The target was a CMP/dCMP-type deaminase domain-containing protein from the Parcubacteria group.

Target sequence (residues cited without a prefix): MEYTNITEEDRELIDAATTVIQKNFLYGKHHVGSAVRSKSGKIYVGVHLESQNIDVCAEHVAMGMVVSNGEREFDSIVAITMWDVPKPTIILPCNTCRELINFYGPETWVILEINGGPKKCKAKDLITLA

Starting antibody Fv (heavy chain H: and light chain L:, each numbered sequentially): VH: QVQLQESGPGLVKPSETLSLTCTVSGFSITAYDLHWVRQAPGKGLEWLGVIDTDGDTDYNTPFTSRLTISVDTSKNQFSLKLSSVTAADTAVYYCARGIASFMNHWGQGTLVTVSS VL: EIVLTQSPDFQSVTPKEKVTITCRASQSIGFNLHWYQQKPDQSPKLLIKHADELVYGIPSRFSGSGSGTDFTLTINSLEAEDAATYYCQQSFKSPATFGQGTKLEIK

Predicted structure:
């Protein structure tokens, strides 16, 4: 698996996801934030929703915001957790998020944490990691 | 390369409208929050307002009746108009872009003097 | 409106010393506090975001700490180029507000 170095635009995406979860974190209900940059360059954010039996990924919410705003093309995505960590931390999309991202945009860049810092790869390449 | 550059008259008469333009390059102007901040000589920073990616504006309380921030996407510019100026509006005016409510890229600033 | 009060207003410092600057918010703002450096005749430059996150490219001698109402910017080993005015800024509620500034000079 070859990973690509992140850009300033990718660091901005990380910042957006970090901010949305820092402002909206709630123990037991909201632990993860996500940010998606569409092909237009706009950033959309989402926050994880947790209940006793249902868990809505922050990535799903952020991708839904892209579509709700009339766009269909995704450039890049990242998720940040504040659950059981000392600092906001990049997390890998779960299996359902990987499937969703790949279905709507196999060429979407997914920002993830690799030894030595944040990197990115395309959604289609993450499917093969499972 | 991300750049922001303020332009406009350096001298404005009292009671007139201060009008400034920020010309940007290296990014899509509609993809970022766009701020104006000023600094009176020898004083601290004062946030004036913002226009967000949806075109919605939010202004600092003392300026709500006098300030207009607008975007011209065809020119890659956003602007500030401050009406009914007095000597108290003499300051260096900065444009800046932001994500997540902090400003990572700033223009060089332009001094505007309000004087007869 | 959220008032940010910095301390001290002014500090004269010897190179290589540790410097601390404080910022106190009039109400809790969580981690929504950011630090800027402004050198003479220059525009502000973001140093620290979200209270303690060092901005990419900023020297590691800078650090931030705090949450809620009490925040600190630390310069562990002051260098001559660090002579500047430092501002805190909150992003928790509109309007965005800045502290009054802390001016650092080199002895």
């Amino acid at each position: 698996m070859e990973y690509t170095n992140i850009t300033e635009e990718d660091r901005e995406l990380i910042d957006a996801a970090t901010t949305v979860i820092q402002k909206n974190f709630l123990y037991g209900k909201h632990h993860v934030g996500s940010a998606v940059r569409s092909k237009s360059g706009k950033i959309y954010v989402g926050v994880h929703l947790e209940s006793q039996n249902i868990d809505v990924c922050a990535e799903h919410v952020a991708m839904g915001m892209v579509v709700s705003n009339g766009e269909r093309e995704f450039d890049s995505i990242v998720a940040i957790t504040m659950w059981d960590v000392p600092k906001p931390t990049i997390i890998l999309p779960c299996n359902t998020c990987r499937e969703l991202i790949n279905f709507y945009g196999p060429e979407t860049w997914v920002i993830l944490e690799i030894n030595g810092g944040p990197k990115k790869c395309k959604a289609k390449d993450l499917i093969t990691l499972a | 390369q991300v750049q922001l550059q303020e332009s406009g008259p350096g001298l404005v008469k009292p009671s007139e409208t201060l009008s400034l333009t920020c010309t940007v390059s290296g990014f899509s102007i509609t993809a970022y929050d766009l701020h104006w901040v000023r600094q009176a000589p020898g004083k601290g920073l004062e946030w004036l307002g913002v226009i967000d990616t949806d075109g919605d504006t939010d202004y600092n309380t003392p300026f709500t009746s006098r300030l207009t921030i607008s975007v011209d996407t065809s020119k890659n510019q956003f602007s500030l108009k401050l009406s009914s100026v007095t000597a108290a509006d003499t300051a260096v005016y900065y444009c800046a872009r932001g994500i997540a409510s902090f400003m990572n890229h700033w223009g060089q600033g332009t001094l505007v003097t309000v004087s007869s | 409106e959220i008032v940010l009060t910095q301390s001290p207003d002014f500090q004269s410092v010897t190179p290589k010393e540790k410097v601390t600057i404080t910022c106190r918010a009039s109400q809790s703002i969580g981690f929504n506090l950011h630090w800027y450096q402004q050198k003479p005749d220059q525009s502000p430059k973001l140093l620290i975001k979200h209270a303690d996150e060092l901005v990419y490219g900023i020297p590691s001698r800078f650090s931030g700490s705090g949450s809620g109402t009490d925040f600190t910017l630390t310069i562990n080993s002051l260098e001559a180029e660090d002579a500047a005015t430092y501002y805190c800024q909150q992003s928790f509620k509109s309007p965005a507000t800045f502290g009054q500034g802390t001016k650092l000079e080199i002895k």

All structures and outcomes described here were computational predictions, and none was tested experimentally.

Design 1 combined H:F102L with L:N32L and scored far above the starting Fv. H:L102 packed against target D15, as the phenylalanine had. L:N32 had rested on K23, whereas the leucine lay against T19 and Q22, whose side-chain carbons plausibly suited a nonpolar partner. Nearby, L:F31 gained a backbone hydrogen bond to Q22 and packing on K87 and P88. L:H50 lost its hydrogen bond to T19 and its packing on Q22, and L:S91 its backbone hydrogen bond to K23. This design became the reference, the running best on which subsequent edits were made.

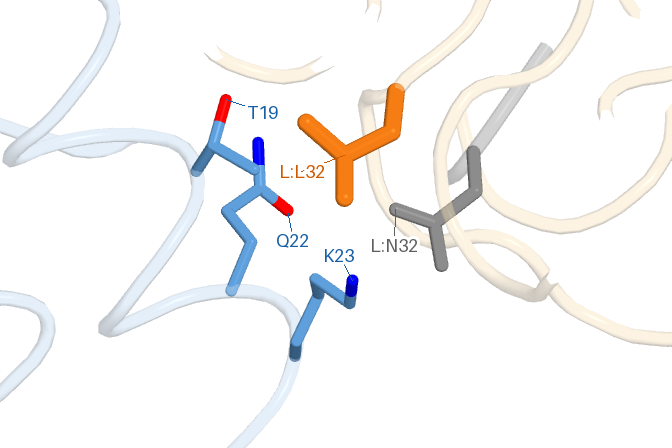
L:N32L with target T19, Q22 and K23, showing the old side chain in gray, the new one in orange and target residues in blue. In every panel, a dashed line is a polar contact in that particular model; the discussion ignores those that don't recur across predictions.

In design 2, H:T30S, H:I99F, H:L102I and L:H50F produced a large predicted loss and were not retained. H:I99 had packed against E12, A16 and I43, but the phenylalanine kept only I43, suggesting that a ring fitted poorly there. H:I102 left D15 and only grazed T19, while H:S30 and L:F50 behaved like their predecessors. Packing of L:F31 on K87 and P88, and of L:F92 on K23, also disappeared.

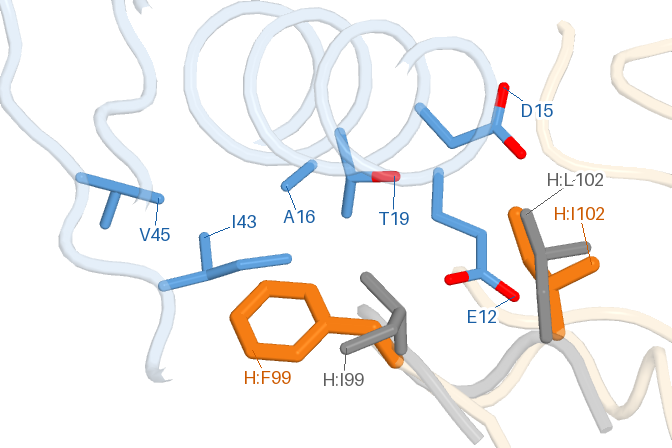
H:I99F and H:L102I with target E12, D15, A16, T19, I43 and V45.

Design 3 carried L:F31L and L:D52T, and its predicted binding was much weaker. In the reference, L:F31 lay against Q22, K87 and P88, and L:D52 formed a salt bridge with K87. The variant could not be placed reliably, so its contacts were unknown, but removing both the ring and the charge may have loosened the hold around K87.

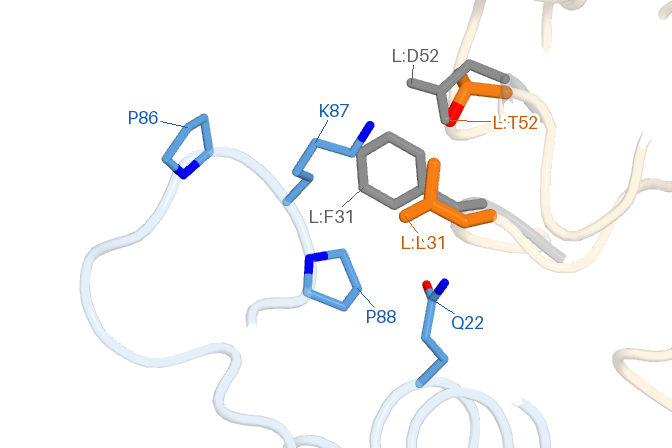
L:F31L and L:D52T, overlaid on the reference pose, with target Q22, P86, K87 and P88.

With H:I99L and L:F92P, design 4 scored far below the reference. The edits altered the branching of the side chain against E12, A16 and I43 and removed the ring that packed on K23. No dependable model of the complex emerged to show which mattered more.

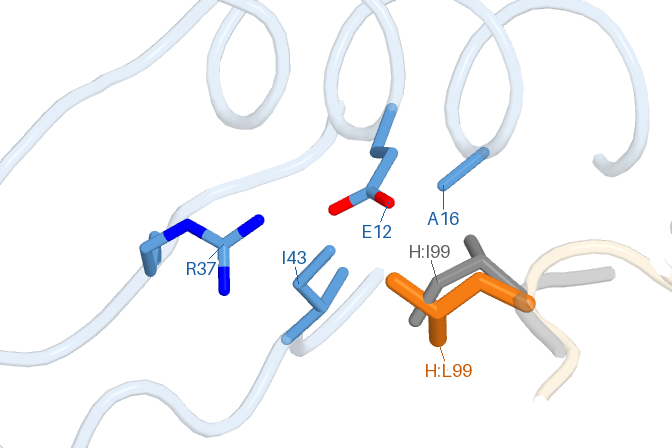
H:I99L beside target E12, A16, R37 and I43.

Design 5 introduced H:A31N, H:I99V, L:F31Q and L:H50L, giving a predicted gain. H:N31 kept the alanine's contact with G41, added packing on K42 and hydrogen-bonded to the S40 backbone. The shorter H:V99 still met E12 and I43, though no longer A16. L:Q31 preserved the backbone hydrogen bond to Q22 and traded the ring's packing for a side-chain hydrogen bond to the same residue, a pairing well suited to two amides. L:L50 covered D15 and T18 as the histidine had, and H:Y32 stopped packing on E12. No single edit could be credited, and all four passed into the new reference.

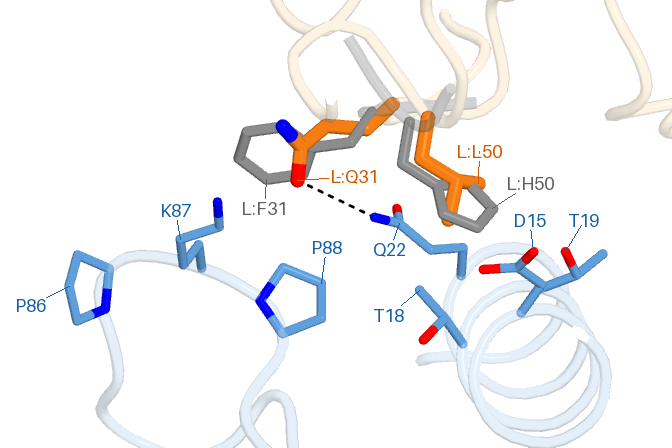
L:F31Q and L:H50L with target D15, T18, T19, Q22 and P86 to P88.

For design 6, the edits were H:Y32N, H:R97G, L:K49S and L:S91T, and predicted binding was far weaker. H:Y32 had hydrogen-bonded to E12, H:R97 and L:K49 had formed salt bridges with E12 and D15, respectively, and L:S91 had only brushed K23. The new arrangement was uncertain, but stripping positive charges from opposite an acidic helix was a likely cause.

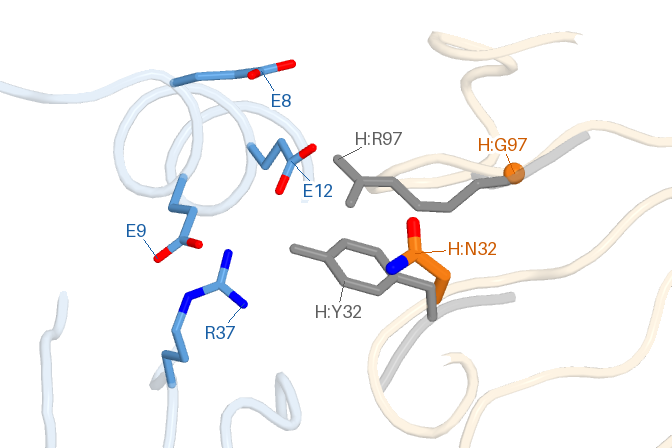
H:Y32N and H:R97G, superimposed on the reference pose, with target E8, E9, E12 and R37.

Design 7, comprising H:N31A, H:A100G, L:Q31Y and L:L32S, showed a large predicted loss. Its position on the target was unresolved. The edits removed the amides that had bonded to S40 and Q22, the H:A100 methyl group on T19 and the leucine against T19 and Q22. Reduced nonpolar cover over T19 may have contributed.

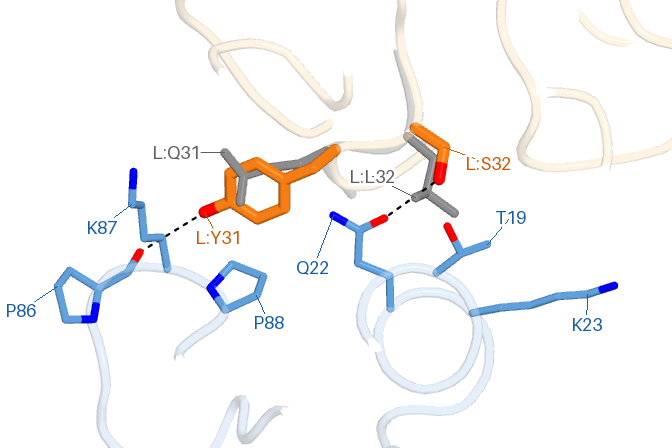
L:Q31Y and L:L32S near target T19, Q22, K23 and P86 to P88.

Design 8 paired H:T30S with H:N31A and scored about level with the reference, which remained design 5. Serine, like threonine, made only glancing contact with K42. H:A31 stayed on G41 but gave up the S40 hydrogen bond and K42 packing, while H:Y32 regained packing on E12. The asparagine's extra contacts therefore appeared dispensable or readily offset.

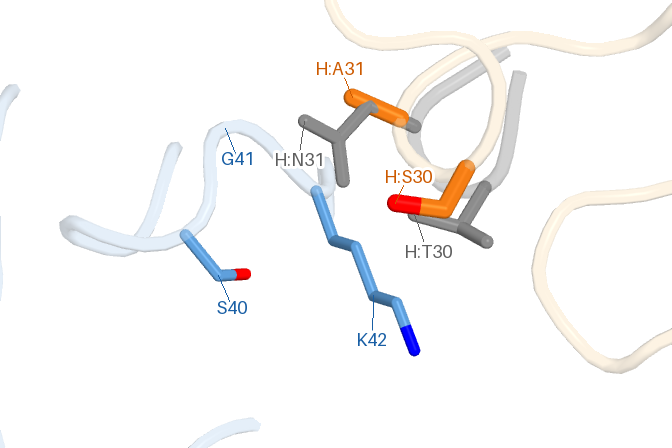
H:N31A and H:T30S beside target S40, G41 and K42.

In design 9, H:N31V and L:F92P left predicted binding essentially unchanged, and neither was kept. The valine packed on G41 and K42 without bonding to S40, and H:Y32 again packed on E12. The proline scarcely reached K23, on which the phenylalanine had rested. Its tolerance here pointed to H:I99L as the likelier problem in design 4, although the backgrounds differed.

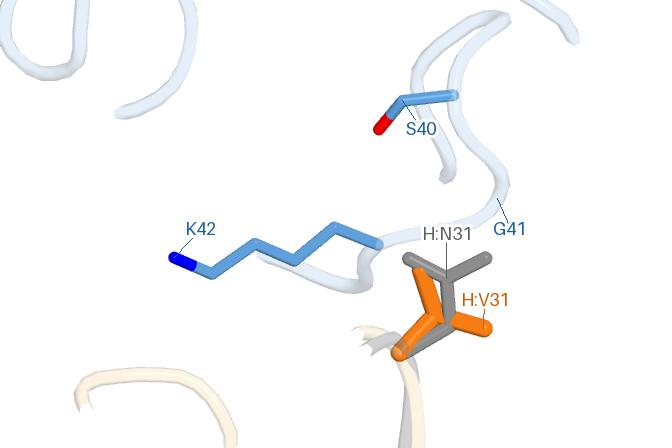
H:N31V with target S40, G41 and K42.

Design 10 contained H:Y32I, H:A100L, H:N104Q and L:F92M and scored far below the reference. The tyrosine had hydrogen-bonded to E12, the alanine had sat against T19, the asparagine had grazed E8 and the phenylalanine had packed on K23. Leucine may have been too bulky for the alanine's place, but there was no trustworthy structure to confirm this.

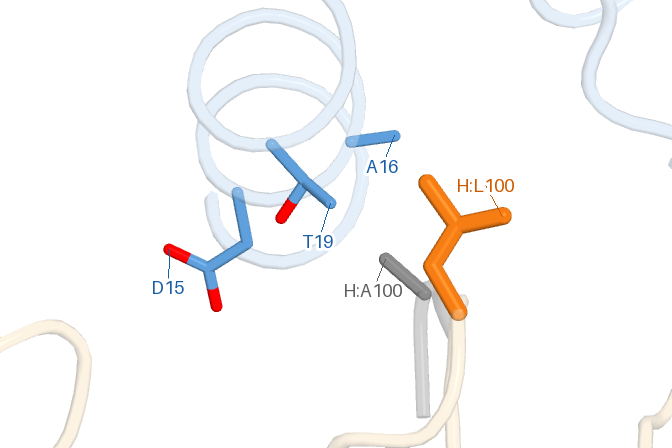
H:A100L beside target D15, A16 and T19.

H:R97M and H:L102K, tested in design 11, brought a large predicted loss. Methionine could not reproduce the arginine's salt bridge to E12, and lysine replaced a branched nonpolar side chain that had packed on D15. Although lysine could in principle pair with D15, the binding geometry was too uncertain to show any such compensation.

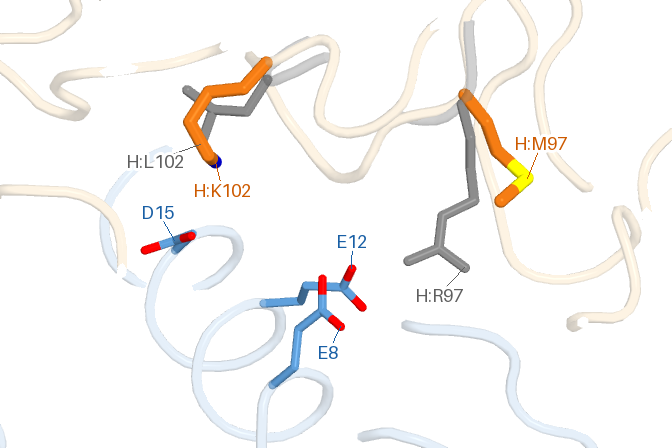
H:R97M and H:L102K, laid onto the reference pose, with target E8, E12 and D15.

Design 12 combined H:Y32L and L:L32K, and predicted binding was much weaker. The first edit removed the tyrosine's hydrogen bond to E12. The second put a positive charge where leucine had covered T19 and Q22, close to target K23. Repulsion or the cost of burying that charge was plausible, though the new contacts could not be assigned.

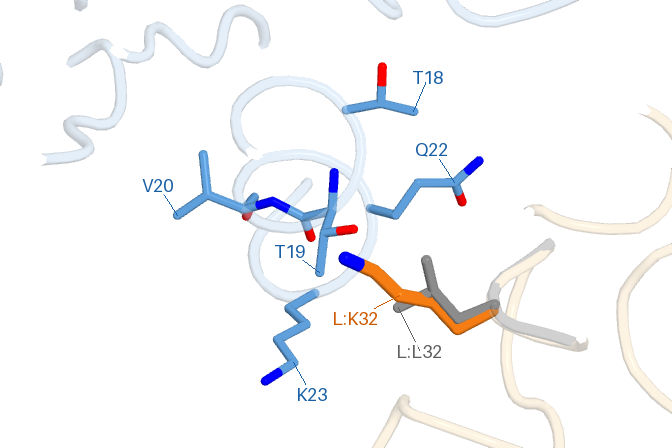
L:L32K, overlaid on the reference pose, with target T18, T19, V20, Q22 and K23.

With L:G30M, L:L32A, L:L50H and L:Y56S, design 13 scored far below the reference and had no well-defined placement. L:G30 and L:Y56 had only skimmed Q22 and R11, respectively, whereas the leucines had packed along D15, T18, T19 and Q22. Since design 1 had accommodated L:H50, shortening L:L32 was the more suspect of the two leucine edits.

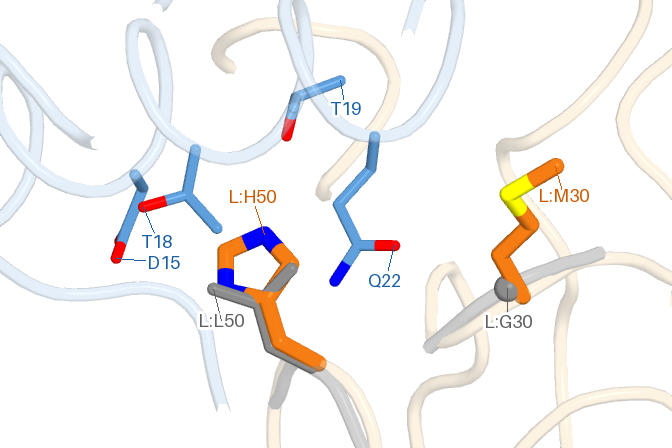
L:L50H and L:G30M, superimposed on the reference pose, with target D15, T18, T19 and Q22.

Design 14 introduced H:Y32R, H:V99Y, H:A100S and L:L50N, for a large predicted loss. Besides replacing the tyrosine bonded to E12, the edits put a large ring where valine had met E12 and I43, and polar groups where alanine and leucine had packed on T19, D15 and T18. Crowding and poorer nonpolar contact were possible explanations, but the complex could not be modelled with confidence.

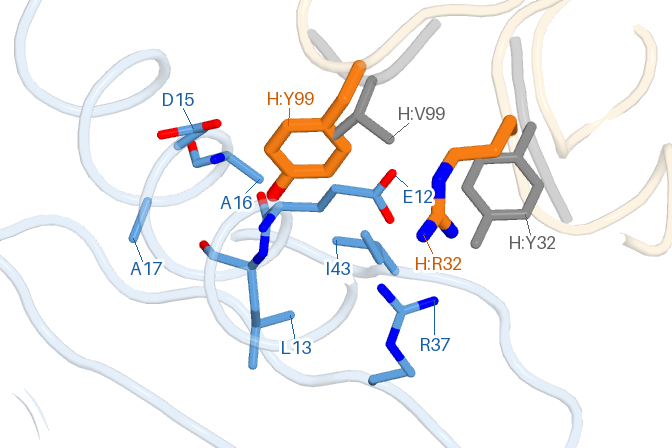
H:V99Y and H:Y32R, laid onto the reference pose, with target residues including E12, D15, A16, R37 and I43.

Design 15 carried H:L102I and L:G30N, and its predicted binding was stronger. The isoleucine maintained the leucine's packing on D15, suggesting that this edit alone had not caused the loss in design 2. Where glycine had hardly reached Q22, the asparagine hydrogen-bonded to that residue's backbone. The new bond was a plausible contributor, although the edits were not tested separately. Both were carried into the new reference.

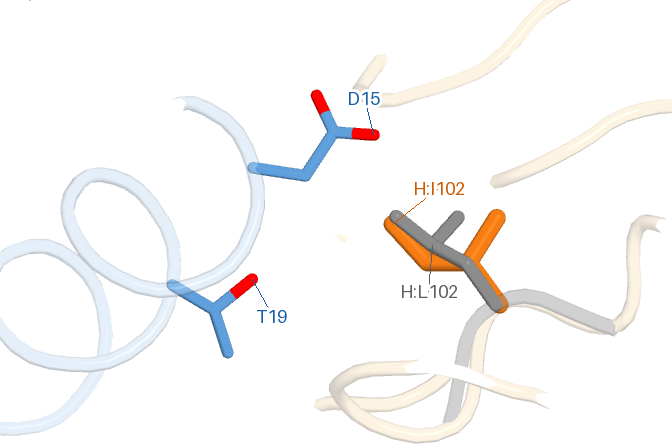
H:L102I beside target D15 and T19.

In design 16, H:R97M, H:V99Y, H:A100T and H:N104Y gave much weaker predicted binding. The edits removed the arginine's salt bridge to E12 and the amide of H:N104, which in this reference hydrogen-bonded to E8 and E12. They also enlarged the small side chains facing I43 and T19. Either lost polar pairing or added bulk could have been responsible, and the structure was too uncertain to distinguish them.

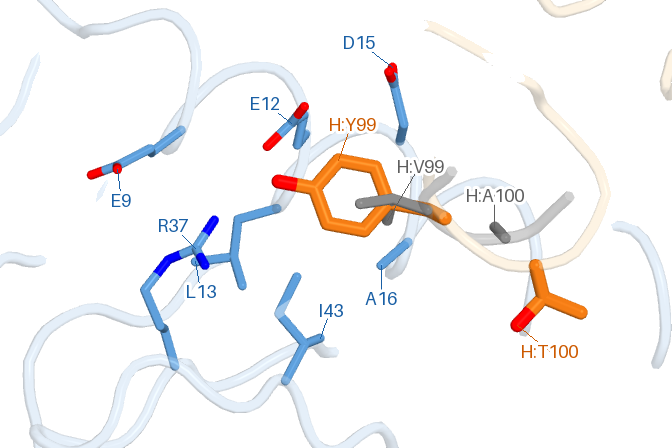
H:V99Y and H:A100T, overlaid on the reference pose, with target residues including E12, D15, A16, R37 and I43.

Design 17 paired H:N31K with L:L32A and scored far below the reference. The lysine kept contact with G41 but lost the S40 hydrogen bond. L:L32 had spanned T19, Q22 and K23, whereas alanine made no persistent contact, and L:F92 gained packing on K23. The earlier tolerance of alanine and valine in place of H:N31 implicated the missing leucine, although a lysine near target K42 may also have been unfavorable.

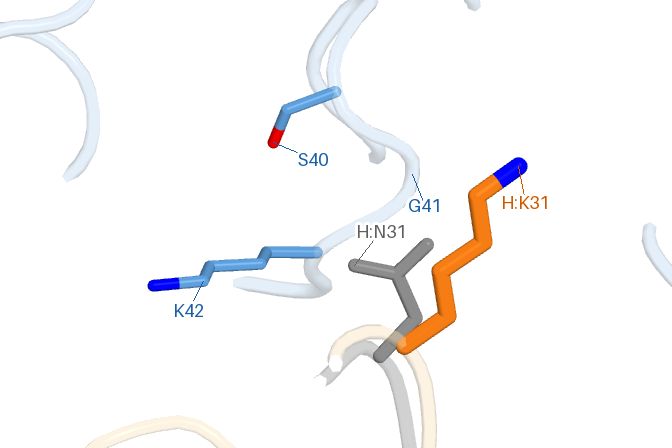
H:N31K with target S40, G41 and K42.

Design 15 was the best overall and scored far above the starting Fv, with a confidently predicted interface. It differed from the start by H:A31N, H:I99V, H:F102I, L:G30N, L:F31Q, L:N32L and L:H50L.

Final sequence: VH: QVQLQESGPGLVKPSETLSLTCTVSGFSITNYDLHWVRQAPGKGLEWLGVIDTDGDTDYNTPFTSRLTISVDTSKNQFSLKLSSVTAADTAVYYCARGVASIMNHWGQGTLVTVSS VL: EIVLTQSPDFQSVTPKEKVTITCRASQSINQLLHWYQQKPDQSPKLLIKLADELVYGIPSRFSGSGSGTDFTLTINSLEAEDAATYYCQQSFKSPATFGQGTKLEIK

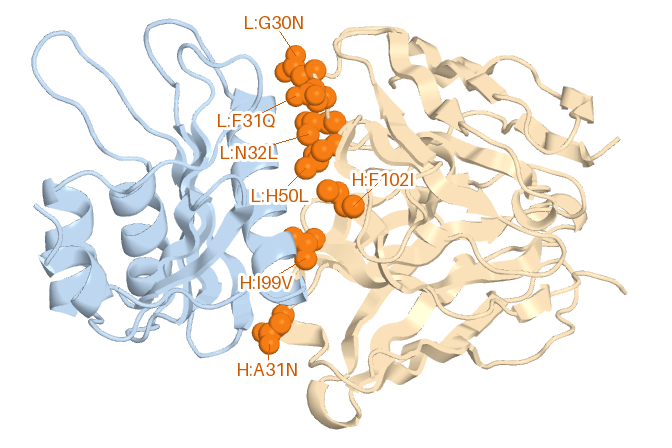
The final complex, with the target in pale blue, the binder in pale orange and side chains differing from the start as orange spheres.

Because edits were always grouped, preferences at individual positions remained inferences. The predictions favored positive and polar partners for the target's acidic helix residues: H:R97 at E12, L:K49 at D15, H:N104 at E8 and E12, and H:H105 at E8. Alongside these, they favored aliphatic packing, with H:V99 on E12 and I43, a small H:A100 on T19, isoleucine or leucine at H:102 on D15, L:L50 on D15 and T18, and L:L32 across T19, Q22 and K23. Amides at L:30 and L:31 suited hydrogen bonding to Q22, while H:31 and L:92 accepted some variation. The changes to avoid, each seen only in designs with large predicted losses, were removing the charge of H:R97 or L:K49, replacing H:Y32 or H:A100, placing leucine or an aromatic ring at H:99, and exchanging L:L32 for a small or positively charged residue.